How can a protein grip a largely helical surface where aspartates and glutamates lie among leucines and aromatic rings? Covering the nonpolar groups tends to be favorable, but stripping water from the neighboring charges is costly. This site on a toxin from Phaeobacter poses that problem to a nanobody.

Target sequence: MGQPDPLSLYLTPKAQSDLEEVWLYSVRTWGREQADLYLDTLEQVFETLCYLPELAREYTEISPAVRMHQTGQHVVIYQAQADHLAVIRILGVRQNWRGVIRALDA

Starting nanobody: EVQLVESGGGVVQPGGSLRLSCVASRITRRIHAMAWYRQTPGNQRDWLATIYSSGRTFYADSVKGRFTVSRDNAKNTVYLQMNSLRPEDTALYYCRDILWDYWGQGTLVTVSS

Co-folded model of the target and the binder:
């Protein structure tokens, strides 16, 4: 297969903390087995974005712009960079993610 | 506080084979995406292969066809089967937990005639 390699996956420290919180909440709510399966689904989303980094539109109200991909109960906020996919945040769909995005303005 | 321990390194002649293992311990969750890297003195770590929870795999061009990554989720273990080894494969080999960026201490592979 001559298909291009996917981007490398990178989670920011904040995104890693978000993911840990997702897993802990999931364990508390549904138990360990379901939490592990939910993390599998988030991992599949990350893999898909590494292949298709432009899947979501850019949100250009901030600089640098971010992309937002909603999956299930969460929104994955990410940037496609030259050689990697940077996952910036993983936020609940019911959170004030618009406010969080504006706070990313750097 | 996950601990990753690589093993299976050693000295082998060119054309030989080795199988590396990476065992994750002290985990409260199952392992997810894992990768293998290698490092020679004075250089950055080079990515070799990635394996996702689904079992889907990806390889650097330099090792395609020679190296195979696999996993045993019941044992929280990832393997790297290295065939047709060359002197330039001599390096310290590391496994990495991609999502949380944990690294093992490495296992040394020496390929020499």
């Amino acid at each position: 297969m001559g298909q291009p390699d996917p981007l490398s996956l990178y989670l920011t420290p904040k995104a890693q903390s978000d993911l840990e919180e997702v897993w802990l909440y999931s364990v508390r709510t549904w138990g360990r087995e379901q939490a592990d399966l939910y993390l599998d689904t988030l991992e599949q989303v990350f893999e898909t974005l590494c292949y298709l980094p432009e899947l979501a539109r850019e949100y250009t109200e901030i600089s640098p712009a971010v992309r937002m991909h909603q999956t299930g109960q969460h929104v994955v906020i990410y940037q496609a960079q030259a050689d990697h996919l940077a996952v910036i945040r993983i936020l609940g769909v019911r959170q004030n993610w618009r406010g969080v995005i504006r706070a990313l303005d750097a | 506080e996950v601990q990753l321990v690589e093993s299976g390194g050693g000295v082998v002649q060119p054309g030989g084979s080795l199988r590396l293992s990476c065992v994750a311990s002290r985990i409260t969750r199952r392992i997810h995406a894992m990768a293998w890297y290698r490092q020679t003195p004075g250089n950055q770590r080079d990515w070799l292969a990635t394996i996702y929870s689904s079992g889907r795999t990806f390889y650097a061009d330099s090792v395609k066809g020679r190296f195979t990554v696999s996993r045993d989720n019941a044992k929280n273990t990832v393997y790297l089967q290295m065939n047709s080894l060359r002197p330039e494969d001599t390096a310290l080999y590391y496994c990495r937990d991609i999502l949380w960026d944990y690294w093992g201490q490495g296992t040394l592979v020496t390929v020499s005639s």

Every structure and effect on binding described here comes from computation, not experiment. Numbering is sequential along each chain and follows no antibody scheme. Each candidate is made by mutating the best binder so far, called the template, and is compared with it.

Problem. Binder Tyr52 lies against target Glu43 and Glu47. In which direction, if any, does Y52D move binding?

Solution. Predicted binding falls steeply. No reliable pose emerges, but aspartate probably suffers both from losing the ring and from bringing negative charge beside two glutamates.

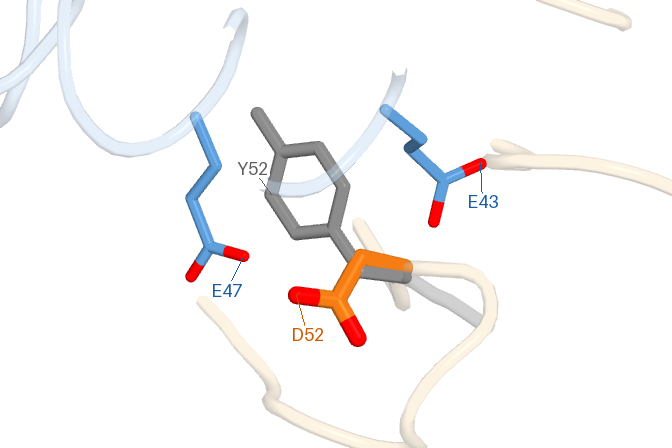
Y52D is laid onto the template's pose, with the old side chain gray, the new one orange, and target Glu43 and Glu47 blue. Throughout, dashed lines are the polar contacts of just the one model drawn; the text goes by what most predictions agree on, which may be fewer bonds.

Problem. The backbone of binder Thr28 hydrogen-bonds to target Arg32, while binder Arg30 touches target Asp36 and salt-bridges to Asp40. Does T28E with R30Y gain affinity?

Solution. No, modelled affinity drops. Glu28 keeps the backbone bond and Tyr30 still touches Asp36, but the salt bridge disappears. That loss is a plausible cause, though neither mutation is tested alone.

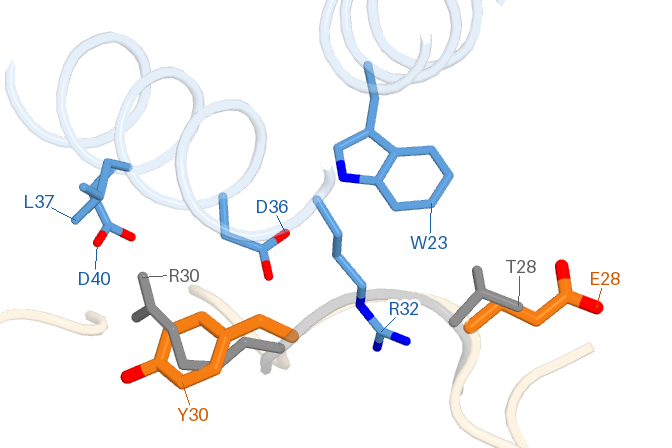
T28E and R30Y are shown with target Arg32, Asp36 and Asp40.

Problem. Binder Ser54 only grazes target Glu43 and Glu47. Does S54Y weaken binding?

Solution. No, computed binding looks unaffected, and the template stays. Tyrosine rests against target Glu43, Gln44 and Glu47 and hydrogen-bonds to the last. Elsewhere, binder Trp100 gains a bond to the backbone of target Gln16, and binder Phe58 leaves target Pro6. The gains and costs may cancel.

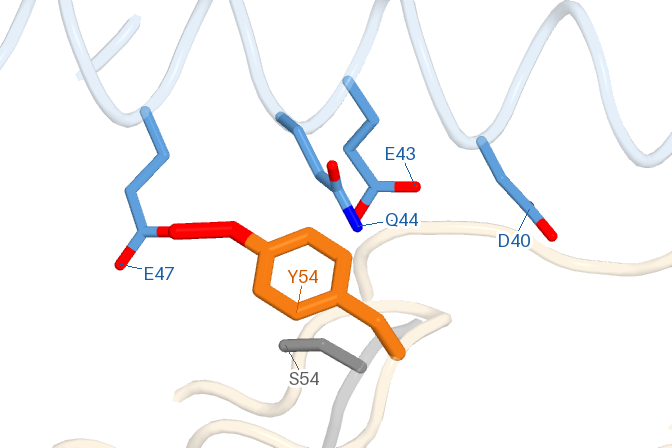
S54Y is shown with target Glu43, Gln44 and Glu47.

Problem. Binder Tyr52 contacts target Glu43 and Glu47, and binder Arg96 brushes target Leu9. Would you expect Y52R with R96Y to push affinity up or down?

Solution. Far down, by prediction. Arg52 forms a salt bridge with Glu47, but the ring's packing is gone, Tyr96 finds no lasting partner, and binder Phe58 loses target Pro6 and Tyr51. Complementary charge may be a poor substitute for an aromatic surface, although R96Y could share the blame.

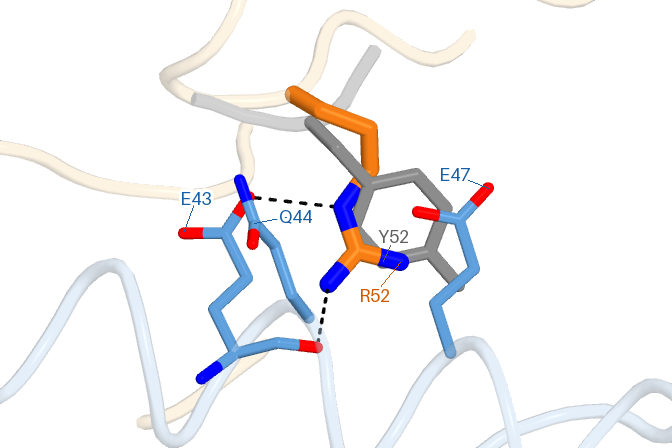
Y52R is shown with target Glu43, Gln44 and Glu47.

Problem. Binder Leu99 nestles against target Leu19 and Phe46 and bonds through its backbone to target Gln16, which binder Asp101 scarcely reaches. Which way does binding move with L99N and D101P?

Solution. It is predicted to deteriorate sharply, with no dependable pose. Asparagine is probably too polar for this hydrophobic patch, and proline may distort the CDR3 loop.

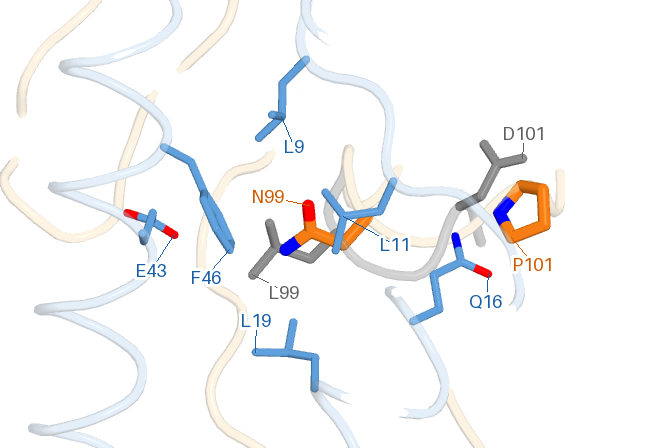
L99N and D101P are laid onto the template's pose near target Gln16, Leu19 and Phe46.

Problem. Y52L puts an aliphatic side chain where the binder's ring meets target Glu43 and Glu47. Is it a gain-of-affinity mutation?

Solution. No, it greatly reduces predicted affinity. Leucine touches only Glu47, and binder Leu99 loses its backbone bond to target Gln16. Hydrophobicity alone seems insufficient here, perhaps because leucine lacks a broad, flat face.

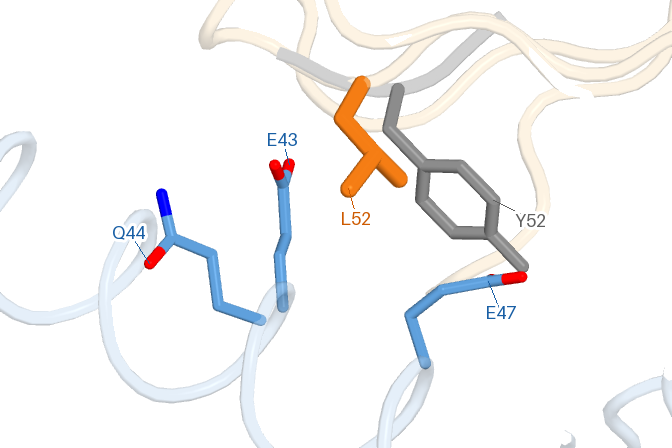
Y52L is shown with target Glu43, Gln44 and Glu47.

Problem. Y52W replaces the same tyrosine, beside target Glu43 and Glu47, with tryptophan. Does it weaken binding?

Solution. No, it strengthens modelled binding, and this candidate becomes the template. Trp52 keeps both glutamate contacts and reaches target Leu9. Nearby contacts shift too, with binder Phe58 trading target Tyr51 for Asp5. The larger ring probably helps by spanning the gap from the acidic helix to a nonpolar strand residue.

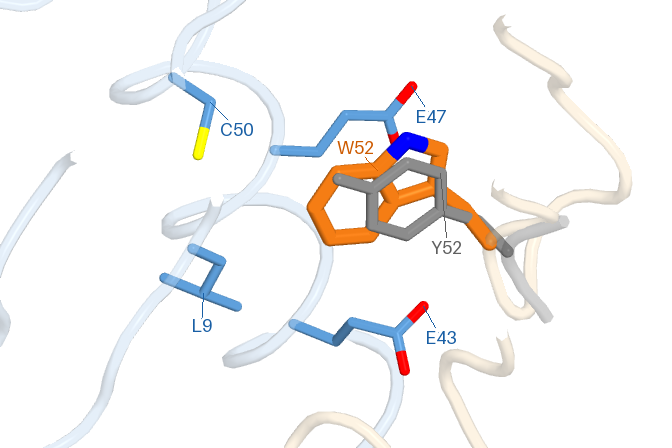
Y52W is shown with target Leu9, Glu43, Glu47 and Cys50.

Problem. Binder Trp52 now covers target Leu9, Glu43 and Glu47. Give the direction of any change in binding for W52H.

Solution. Steeply downward, according to the computation, which settles on no trustworthy pose. Histidine is aromatic, but probably too small and polar to cover the same surface.

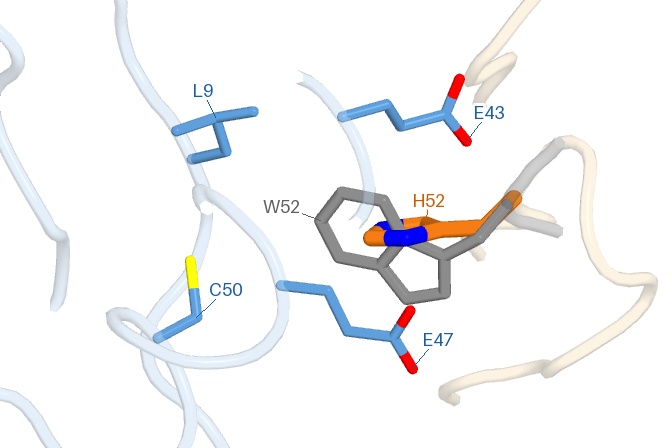
W52H is shown with target Leu9, Glu43, Glu47 and Cys50.

Problem. Binder Arg30 contacts target Asp36 and pairs with Asp40, while binder Arg56 pairs with target Glu47 and touches Tyr51. Do R30S and R56F together raise affinity?

Solution. No, expected affinity is much lower. Ser30 hydrogen-bonds to Asp36 and Phe56 leans on Glu47, but both salt bridges vanish. Removing two positive charges from beside an acidic helix is the likely cost, and their shares cannot be separated.

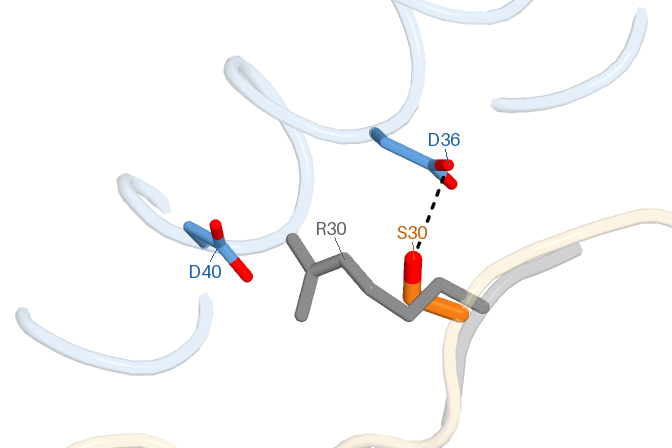
R30S is shown with target Asp36 and Asp40.

Problem. Binder Arg29 salt-bridges to target Glu20 and lies on Trp23, whereas binder Thr57 has no regular partner. Does R29Y with T57M weaken binding?

Solution. Yes, in the model it does. Tyr29 makes no persistent contact, and Met57 merely skims target Tyr51. Binder His32 and Ser53 also lose hydrogen bonds to target Asp40. These losses may outweigh new packing around binder Trp52.

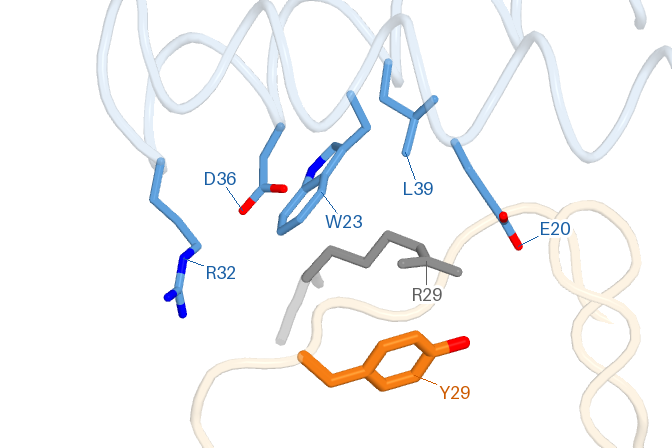
R29Y is shown with target Glu20 and Trp23.

Problem. Binder Ser53 hydrogen-bonds to target Asp40 and Glu43, and binder Phe58 rests on target Asp5 and Pro6. In your view, do S53L and F58L push affinity up or down?

Solution. Neither, the prediction suggests, so the template stands. Leu53 presses against Asp40 and keeps the backbone bond to Glu43, while Leu58 retains Pro6. Fresh contacts from binder Arg30 and His32 may offset the lost side-chain bonds.

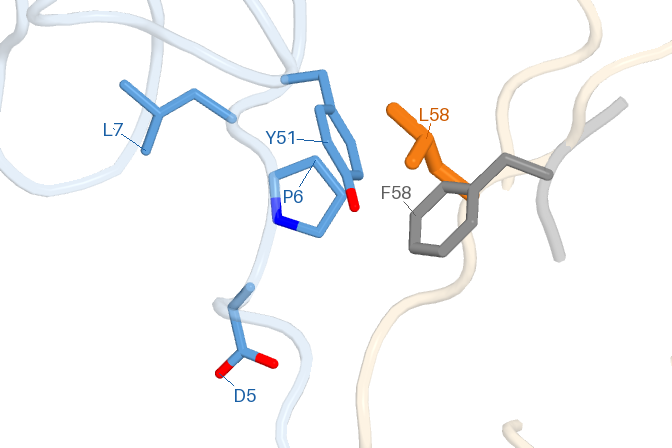
F58L is shown with target Asp5, Pro6, Leu7 and Tyr51.

Problem. F58N swaps the binder's ring beside target Asp5 and Pro6 for an amide. Which way, if at all, does binding shift?

Solution. There is essentially no computed change, and Phe58 is kept. Asparagine still touches Pro6 and adds a hydrogen bond to target Tyr51, so this position apparently does not require a ring.

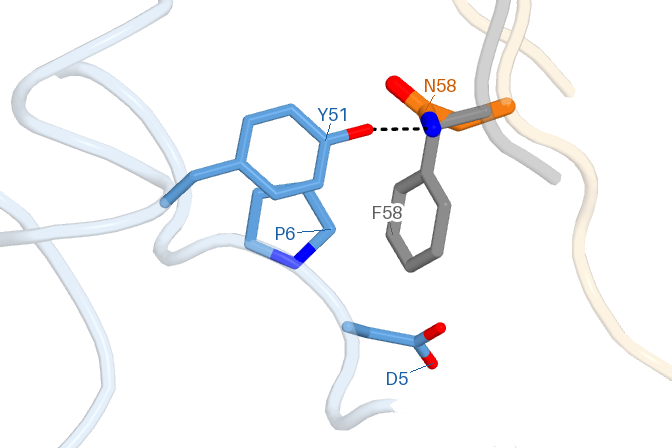
F58N is shown with target Asp5, Pro6 and Tyr51.

Problem. Binder Trp52 meets target Leu9, Glu43 and Glu47, and binder Leu99 meets target Gln16, Leu19 and Phe46. Is W52F with L99I a gain in affinity?

Solution. No, it is a large predicted loss. Phe52 keeps the glutamates but misses Leu9, and Ile99 retains only Phe46. The smaller ring, isoleucine's branching next to the backbone, or both may spoil the fit.

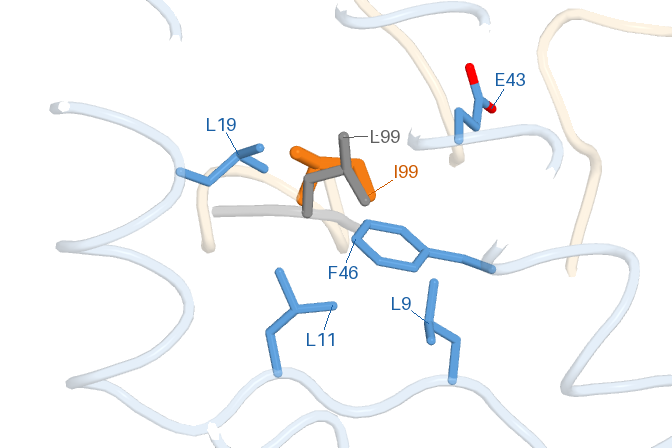
L99I is shown with target Leu9, Leu19 and Phe46.

Problem. Binder Arg30 and His32 both engage target Asp36 and Asp40, and the histidine also touches target Leu39. Does R30K with H32R weaken binding?

Solution. No, predicted binding improves, and both mutations enter the template. Lys30 keeps the salt bridge to Asp40. Binder Arg32 bridges to both aspartates, preserves a bond to the Asp36 backbone and lies along target Leu39 and Glu43. The added charge pairing plausibly outweighs a few lost hydrogen bonds, though the credit belongs to the pair.

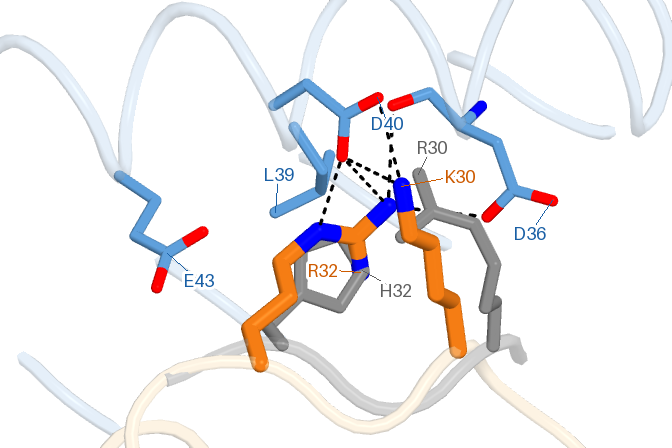
R30K and H32R are shown with target Asp36, Leu39, Asp40 and Glu43.

Problem. Binder Arg29 still holds target Glu20 and Trp23, and binder Ala33 bonds through its backbone to target Glu43. Would you say R29Y with A33L sends affinity up or down?

Solution. Up, as modelled, and both mutations are carried forward. Leu33 keeps the backbone bond and reaches target Leu9, which binder Ile98 relinquishes. Tyr29 again has no stable partner. The leucine's nonpolar packing may explain the gain, but A33L is not tested alone.

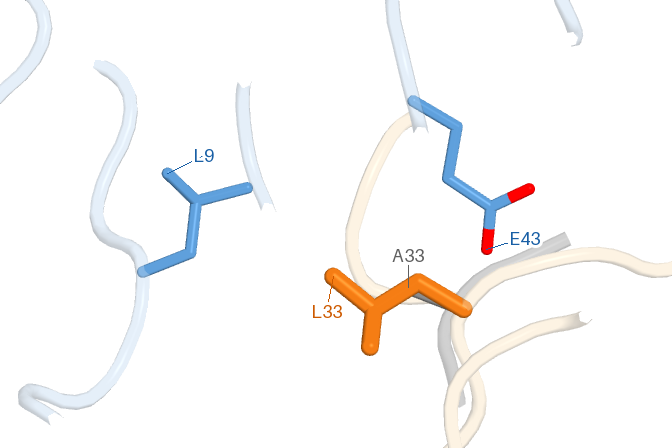
A33L is shown with target Leu9 and Glu43.

Problem. Binder Arg32 pairs with target Asp36 and Asp40, and in this template binder Leu99 contacts target Gln16 and Phe46. In which direction do R32Y and L99I take binding?

Solution. Far downward in the prediction, which yields no credible pose. Tyrosine cannot form arginine's salt bridges, and isoleucine may fit poorly, but there are no contacts to confirm either explanation.

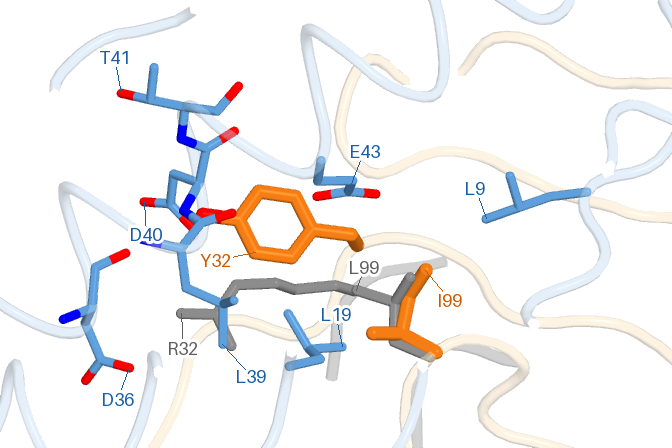
R32Y and L99I are laid onto the template's pose near target Leu19, Asp36, Leu39 and Asp40.

The best design carries R29Y, R30K, H32R, A33L and Y52W. It is predicted to bind far better than the starting nanobody, with a confidently modelled interface.

Final sequence: EVQLVESGGGVVQPGGSLRLSCVASRITYKIRLMAWYRQTPGNQRDWLATIWSSGRTFYADSVKGRFTVSRDNAKNTVYLQMNSLRPEDTALYYCRDILWDYWGQGTLVTVSS

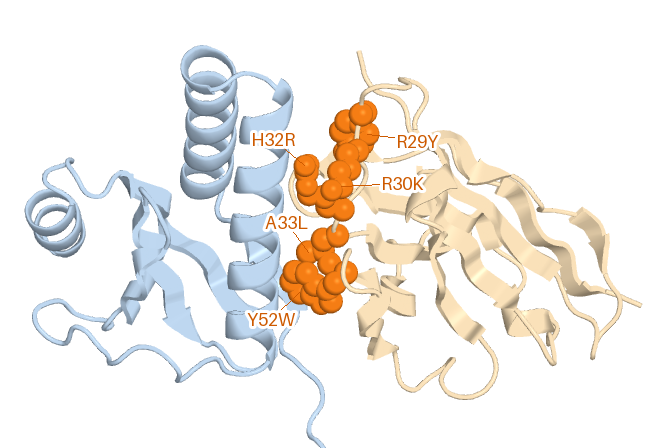
The final complex shows the target in pale blue and the binder in pale orange, with side chains that differ from the start as orange spheres.

The predictions favor a binder that lines the target's acidic helix with positive charge: lysine or arginine at 30 for Asp40, arginine at 32 for Asp36 and Asp40, and arginine at 56 for Glu47. They also favor a large aromatic at 52, where tryptophan, the only gain isolated to one mutation, ends up against target Glu43, Phe46, Glu47 and Cys50. Binder Leu33, Leu99 and Trp100 cover the nonpolar surface formed by target Leu9, Phe46, Leu19, Trp23 and Leu39. Binder positions 53, 54 and 58 appear more tolerant, and the salt bridge from 29 is not indispensable. The predictions argue against small or nonaromatic residues at 52 and, on the evidence of paired mutations, against replacing Leu99 or removing the positive charges that face the acidic helix.